# Mutating a nanobody against ribosome-binding factor A

Target, ribosome-binding factor A from Bacteroidota: MESLRQRKVSRLIQKELSIIFQKQSLGLFGVKFISITIVRVSQDLSVAKVYLSFIDSIENKKDLLIKINKSNSKIRNLLSRNVRSSLKKIPELRFFIDDSFDYYKKINSLLSKNEK

Starting binder (numbered sequentially, not by an antibody scheme): QVQLVESGGGLVQPGGSLRLSCAASGSTFSDYDMGWYRQAPGKQRELVAHINSYGFAYYADSVKGRFTISRDNAKNTVYLQMNSLKPEDTAVYYCNELRFVLSDDDRVIPIPGDSWGQGTQVTVSS

Computed backbone of the complex, before any changes:
């Protein structure tokens, strides 16, 4: 069971990273919109798993994830500036691809075609 | 416990427009992603549009370019503007929270909230 502190830190990170990606993603990665769907922080608050969804159809999501991971230190530094009044220690960020909406859209599209 | 009230449905001719509204109560509306779903007779309920807590929208291919989802967090309300309506858009339309969980193999799964409103009927007929 997640602690109250884990939930609070996860929400804070999700909110602040969403702001950072909104401002930075086009300039850093050439992608207009990156959305964060889940943040999971470890029990000791040392690691945050961050799941990323891409609103635009993006053919090379693995390459984009590599670019995001190469910018990890910059992203973490920006996060640190935004949350230093609330958080003594900034967790290590680990980025993952969330393809749930691509999958859901594909299933819905297939169901619609078959119903005609 | 969340309570959802959909409204704005009706009978409309092909090519027409409707604007659906969804009033949410009993939750922290601004913290959640919200979705519009529809269910045609004999079909499974499907997600047609989703708006995250920061205002970014997602659409099913069947409605992209014709439907626009929006939210007013001050009023705890979600809207669906439906333009260029087609007979295949005929369904009961529902709003709900959209939650994200991790599966056993670390895939992100979108799931609706636990409770549904009564929905609002949209009928597109010549």
């Amino acid at each position: 069971m997640e602690s109250l502190r884990q939930r609070k830190v996860s929400r804070l990170i999700q909110k602040e990273l969403s702001i950072i990606f909104q401002k930075q993603s086009l300039g850093l990665f050439g992608v207009k919109f990156i959305s964060i769907t889940i943040v999971r922080v470890s029990q000791d608050l040392s690691v945050a798993k961050v799941y990323l969804s891409f609103i635009d159809s993006i053919e090379n999501k693995k390459d984009l994830l590599i670019k995001i991971n190469k910018s990890n230190s910059k992203i973490r530094n920006l996060l640190s500036r935004n949350v230093r009044s609330s958080l003594k220690k900034i967790p290590e960020l680990r980025f993952f691809i969330d393809d749930s909406f691509d999958y859901y859209k594909k299933i819905n599209s297939l169901l619609s075609k078959n119903e005609k | 416990q969340v309570q959802l009230v959909e409204s704005g449905g009706g009978l409309v001719q092909p090519g027409g427009s409707l604007r659906l509204s969804c009033a949410a109560s009993g939750s922290t509306f601004s913290d959640y992603d919200m979705g519009w779903y529809r269910q045609a007779p004999g079909k499974q309920r499907e997600l047609v549009a989703h708006i995250n807590s920061y205002g970014f929208a997602y659409y099913a291919d069947s409605v992209k370019g014709r439907f626009t989802i929006s939210r007013d967090n001050a009023k705890n309300t979600v809207y669906l503007q439906m333009n260029s309506l087609k007979p295949e858009d005929t369904a009961v339309y529902y709003c709900n929270e959209l939650r994200f969980v991790l599966s056993d193999d670390d895939r992100v799964i979108p799931i609706p909230g636990d409770s549904w409103g009564q929905g609002t009927q949209v009928t597109v007929s010549s």

However plausible they look, the structures and binding effects here were all computed rather than measured.

## Phenylalanine 56 to serine, tyrosine 59 to isoleucine, valine 108 to histidine, isoleucine 109 to leucine

These mutations made predicted binding weaker than in the starting design. Binder Phe56 had rested on target Phe33 and Ile55, and binder Val108 on target Ile38, Tyr51, Asp98 and Ser100; the other two positions had little or no contact. The variant could not be placed reliably, but polar replacements for two nonpolar contact residues were a likely cause. The starting sequence remained the working design.

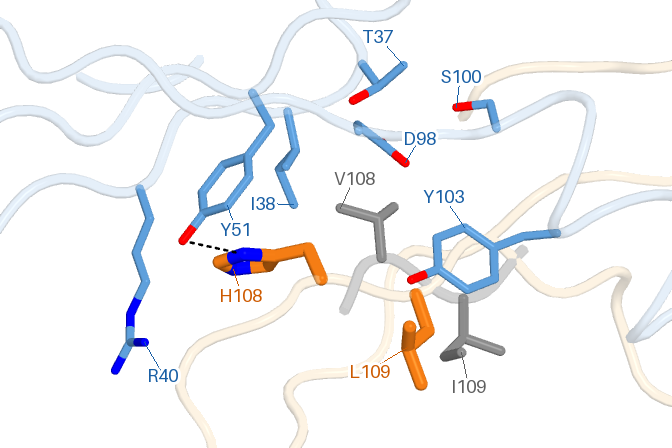
Valine 108 to histidine and isoleucine 109 to leucine near target Ile38, Tyr51 and Ser100, with old side chains gray, new ones orange and target residues blue. The close-ups each come from a single predicted structure, whose polar contacts are dashed; the text goes by what most predictions agree on, which may be fewer bonds.

## Aspartate 31 to arginine, proline 110 to valine, isoleucine 111 to leucine

In this variant, the binder's modelled hold on the target was about unchanged. In CDR3, Pro110 had touched target Ser100, whereas valine reached target Phe101 and Tyr104. Binder Arg107 also picked up target Tyr103, while binder positions 31 and 111 stayed off the interface. The added contacts brought no net gain, and the mutations were dropped.

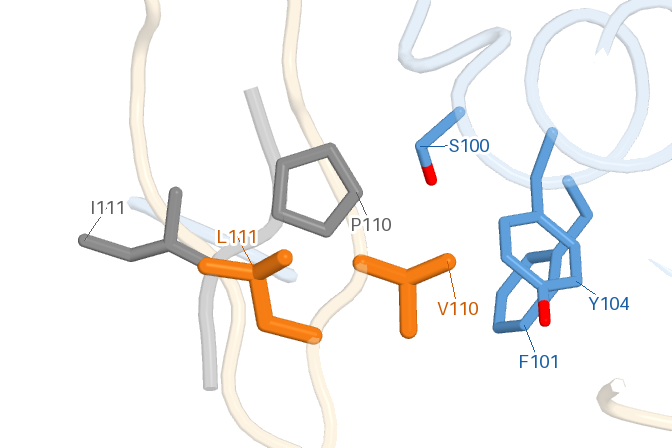
Proline 110 to valine and isoleucine 111 to leucine, with target Ser100, Phe101 and Tyr104.

## Phenylalanine 100 to lysine

The predicted change in binding was a decrease. The binder's CDR3 ring had lain against target Thr37, Ile38 and Phe101, and with lysine no dependable pose emerged. This largely nonpolar patch probably could not compensate a charged amine for losing its water. Phenylalanine stayed.

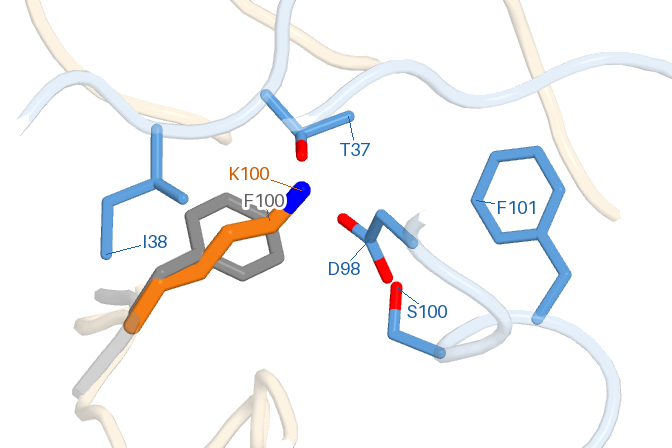
Phenylalanine 100 to lysine, with target Thr37, Ile38 and Phe101.

## Leucine 98 to isoleucine, phenylalanine 100 to tryptophan, aspartate 106 to tyrosine

This variant was predicted to bind less tightly than the working design and was discarded. Binder Leu98 and Phe100 had shared target Phe101, while binder Asp106 only grazed target Lys49 and Tyr51. The new pose was uncertain. Altered branching and a larger ring may have fitted poorly despite remaining hydrophobic, but no mutation was isolated.

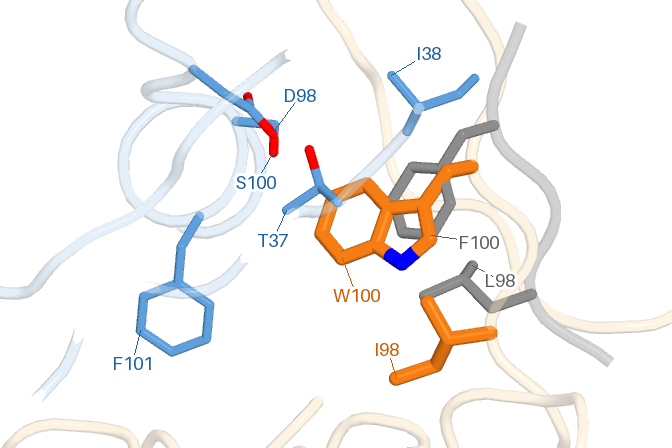
Phenylalanine 100 to tryptophan and leucine 98 to isoleucine, with target Thr37, Ile38 and Phe101.

## Tyrosine 54 to threonine, aspartate 106 to methionine, valine 108 to asparagine

Relative to the working design, this set was expected to bind worse, so it was not kept. Binder Tyr54 in CDR2 had leaned on Lys15 and Ser18 of a target helix, and binder Val108 on the strands bearing target Ile38 and Tyr51. Threonine has less reach and asparagine is more polar, though without a trustworthy pose either explanation remained a guess.

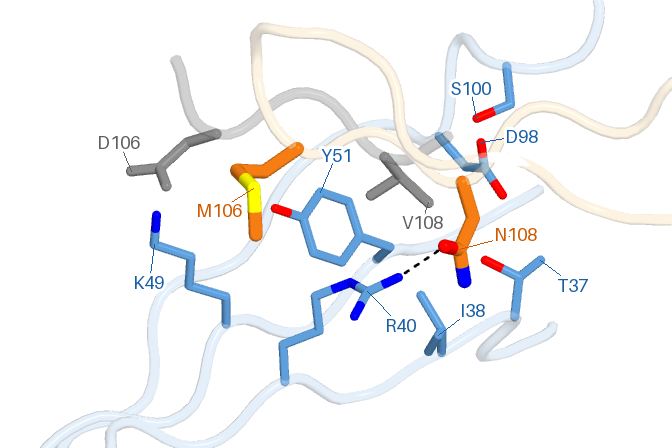
Valine 108 to asparagine and aspartate 106 to methionine, with target Ile38, Lys49 and Tyr51.

## Serine 53 to arginine, proline 110 to valine, proline 112 to isoleucine, glycine 113 to proline

With these mutations, predicted affinity rose sharply, and the variant became the working design. Binder Val110 traded proline's contact with target Ser100 for Phe101 and Tyr104. Two previously unengaged binder positions joined in: Ile112 met target Tyr104, and Arg53 lay against target Arg11 despite their like charges. Binder Pro113, like the glycine, made no lasting contact.

The pose also shifted. Framework Leu47 gave up its packing and backbone hydrogen bond with target Tyr104 and moved onto target Ile55 and Phe101. Covering the target helix's aromatic rings with branched aliphatic side chains plausibly helped, but Val110 had already appeared without a gain and probably did not suffice alone.

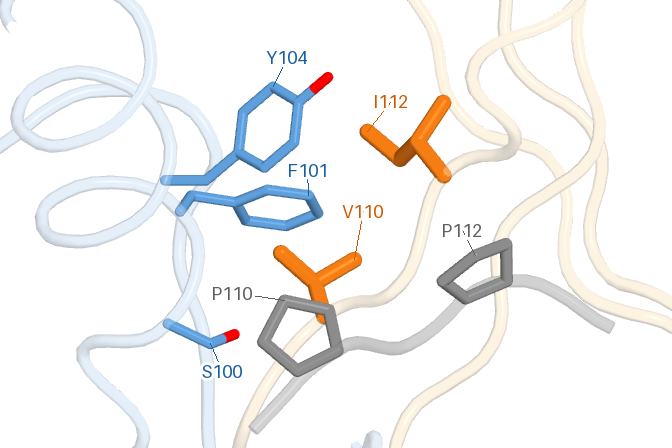
Proline 110 to valine and proline 112 to isoleucine, with target Ser100, Phe101 and Tyr104.

## Isoleucine 112 to serine

This mutation made computed binding weaker, so isoleucine stayed. Serine still touched target Tyr104 and even hydrogen-bonded to it, and binder His50 gained contacts with target Ser35 and Phe101. However, binder Leu98 lost target Phe101, and binder Leu102 lost target Arg40. Nonpolar cover for the tyrosine ring seemed more valuable than a hydrogen bond that water could also supply.

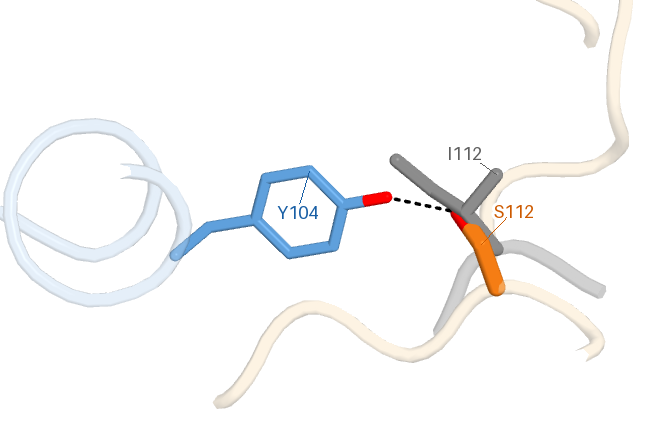
Isoleucine 112 to serine beside target Tyr104.

## Tyrosine 59 to leucine, leucine 102 to methionine, valine 110 to phenylalanine

In this variant, the predicted hold was far weaker, and nothing was carried forward. Binder position 59 still met target Phe33, and position 102 still met target Ile38, Arg40 and Tyr51. Binder Phe110 added target Ser100, but binder Val108 lost that residue, and the salt bridge from binder Asp106 to target Lys49 disappeared. The bulky ring may have displaced neighboring parts of CDR3, although the other mutations could have contributed.

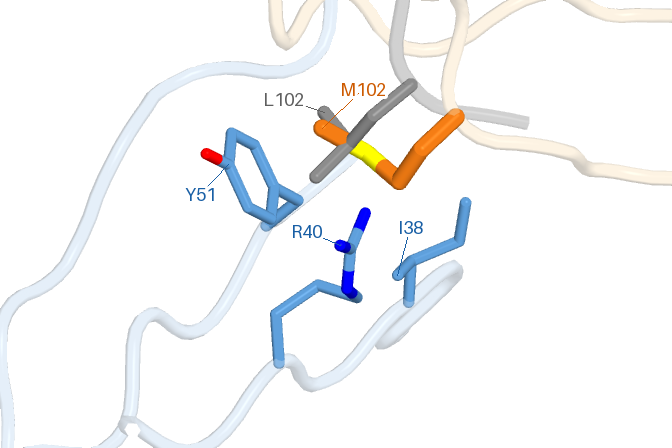
Leucine 102 to methionine, with target Ile38, Arg40 and Tyr51.

## Arginine 53 to threonine, leucine 98 to glutamate, phenylalanine 100 to tyrosine

The computed effect on binding was a large decrease, and the working design stood. In a shifted pose, binder Thr53 no longer reached target Arg11. Binder Glu98 left target Phe101 and merely brushed Tyr104, while binder Tyr100 kept target Thr37 and Ile38 but also lost Phe101. Bringing a carboxylate and a hydroxyl to this nonpolar cluster was the likeliest problem.

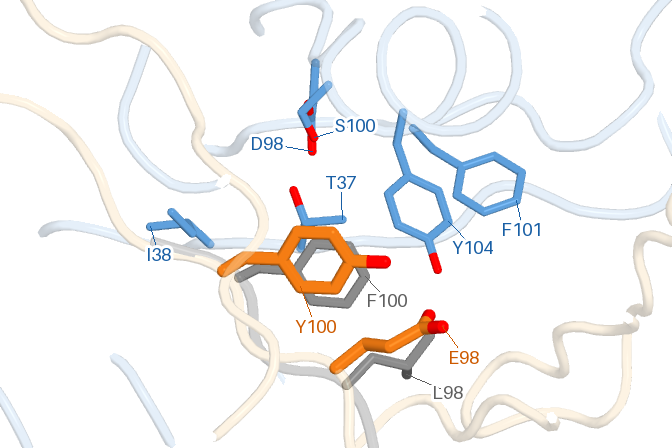
Phenylalanine 100 to tyrosine and leucine 98 to glutamate, with target Ile38, Phe101 and Tyr104.

## Aspartate 31 to arginine, arginine 53 to lysine, isoleucine 112 to valine

The modelled complex was tighter than that of the working design, which this variant replaced. Binder Val112 preserved the contact with target Tyr104, and binder Arg31 stayed off the interface. Unlike arginine, binder Lys53 made no persistent contact with target Arg11. Reduced repulsion may have outweighed binder Leu102 losing target Ile38, but the mutations were not tested separately.

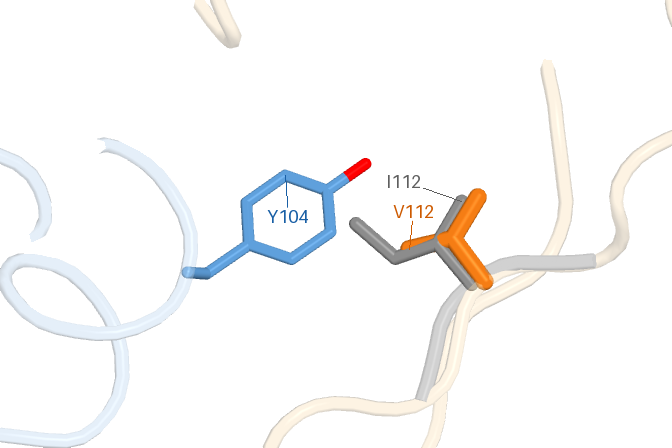
Isoleucine 112 to valine beside target Tyr104.

## Tyrosine 58 to phenylalanine, tyrosine 59 to histidine, phenylalanine 100 to leucine

Against the working design, this variant was expected to bind far worse and was set aside. Binder Tyr58 had covered target Phe33, Ile34 and Ser35, with binder Tyr59 also on Phe33. No convincing pose remained. Losing the binder's ring against target Thr37, Ile38 and Phe101 may have mattered, as may the changes to the CDR2 tyrosines.

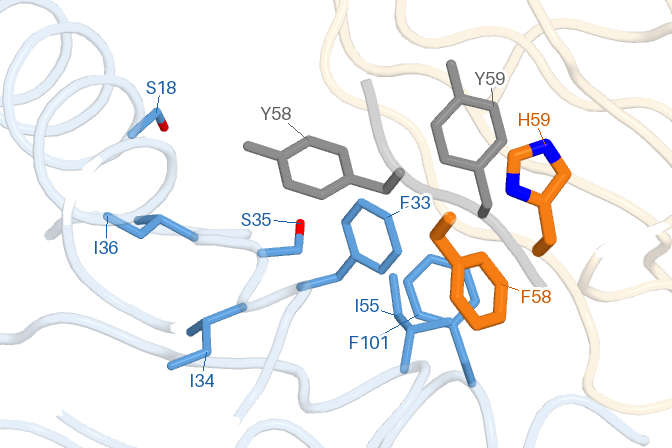
Tyrosine 58 to phenylalanine and tyrosine 59 to histidine, with target Phe33, Ile34 and Ser35.

## Valine 108 to isoleucine

With this mutation, predicted affinity fell, so valine was retained. Isoleucine touched the same target residues: Ile38, Tyr51, Asp98 and Ser100. Elsewhere, target Phe101 lost binder Leu98 and gained binder His50. The local contacts did not explain the drop, though an extra carbon in a snug site could have nudged the loop.

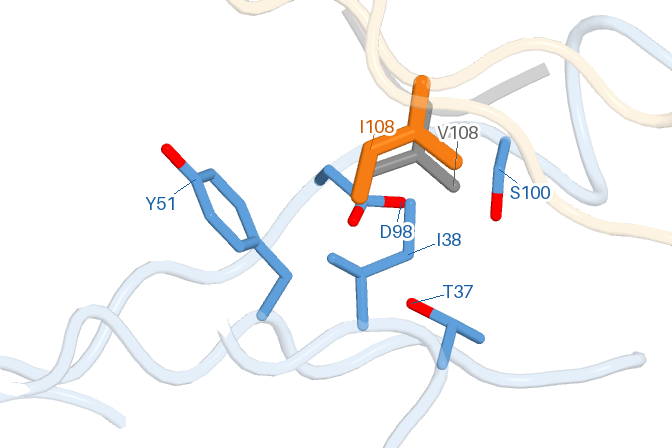
Valine 108 to isoleucine, with target Ile38, Tyr51, Asp98 and Ser100.

## Phenylalanine 56 to isoleucine

This mutation made predicted binding stronger and entered the working design. By now binder Phe56 sat against Ser18, Ile19 and Gln22 of a target helix, and isoleucine kept the same partners. The contacts alone therefore gave no explanation; a compact, branched side chain may simply have fitted around target Ile19 better than a flat ring.

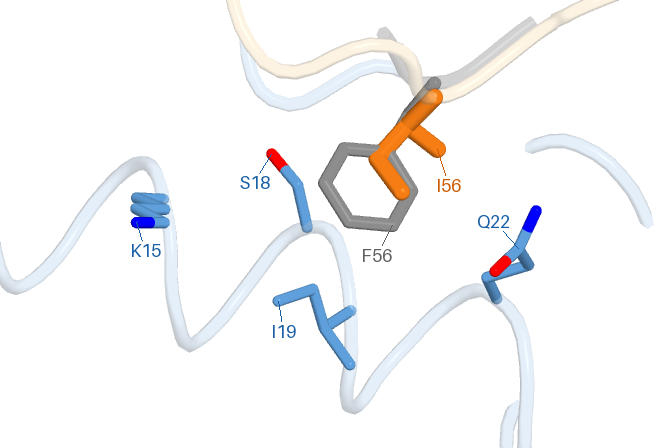
Phenylalanine 56 to isoleucine, with target Ser18, Ile19 and Gln22.

## Alanine 57 to tyrosine, tyrosine 58 to tryptophan, valine 110 to alanine

In this variant, the computed hold was much weaker, and it was dropped. Binder Tyr57 settled on target Gln22, which alanine had only skimmed, and binder Trp58 added target Ile55. Binder Ala110 kept target Tyr104 but lost Ser100 and Phe101, while binder Asn52 lost its hydrogen bond to target Ser18. Crowding in CDR2 or thinner packing in CDR3 could have been responsible, despite new contacts from binder Tyr37 and Leu98 to target Tyr104.

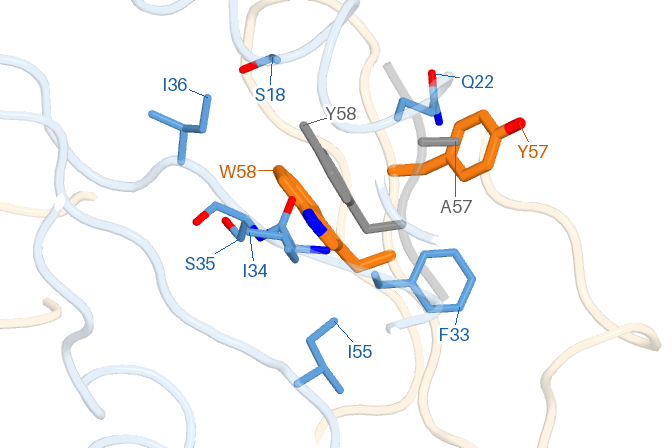
Tyrosine 58 to tryptophan and alanine 57 to tyrosine, with target Gln22, Phe33 and Ile55.

## Tyrosine 54 to leucine, arginine 107 to serine, isoleucine 109 to proline

The predicted change was a steep decrease in binding, leaving the working design in place. Binder Tyr54 had hydrogen-bonded to the backbone of target Arg11 and touched Gln14 and Lys15. Binder Arg107 had formed a salt bridge with target Asp99 and rested on Tyr103. The variant's pose was unresolved, but leucine's side chain cannot make that hydrogen bond, nor serine that salt bridge. Proline, at a position without steady contact, may also have distorted CDR3.

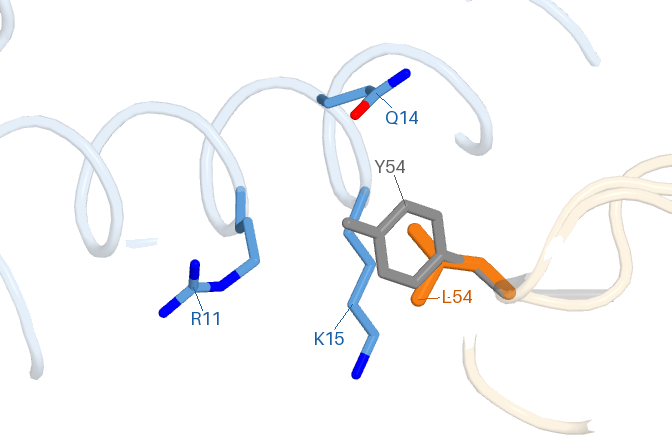
Tyrosine 54 to leucine, laid onto the earlier design's pose, with target Arg11, Gln14 and Lys15.

## The final design and what the predictions favored

Best design overall: QVQLVESGGGLVQPGGSLRLSCAASGSTFSRYDMGWYRQAPGKQRELVAHINKYGIAYYADSVKGRFTISRDNAKNTVYLQMNSLKPEDTAVYYCNELRFVLSDDDRVIVIVPDSWGQGTQVTVSS

It carried aspartate 31 to arginine, serine 53 to lysine, phenylalanine 56 to isoleucine, proline 110 to valine, proline 112 to valine and glycine 113 to proline. It was predicted to bind far better than the start, with a confidently modelled interface.

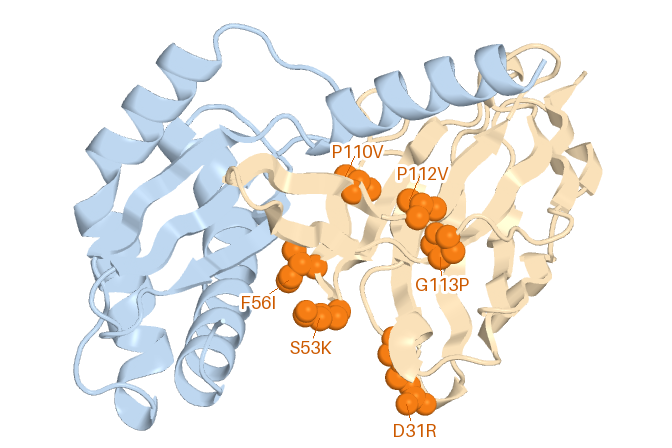
The final complex, with the target pale blue, the binder pale orange and side chains that differ from the start as orange spheres.

The predictions favored closely fitted nonpolar side chains in the binder's CDR3: Leu98 and Phe100 on target Phe101, Val108 on target Ile38 and Tyr51, and Val110 and Val112 on target Tyr104. Salt bridges flanked this core, from binder Asp106 to target Lys49 and binder Arg107 to target Asp99. In CDR2, they favored isoleucine at 56 against target Ile19, and the best design kept Tyr54 bonded to the target's backbone and Tyr58 and Tyr59 over target Phe33.

Single mutations argued against lysine at binder position 100, isoleucine at 108 and serine at 112. Combined mutations suggested, less firmly, avoiding charge at 98, polar residues at 108, other replacements for Phe100, and anything much larger or smaller than valine at 110. Added contacts or hydrogen bonds alone were a poor guide to predicted affinity.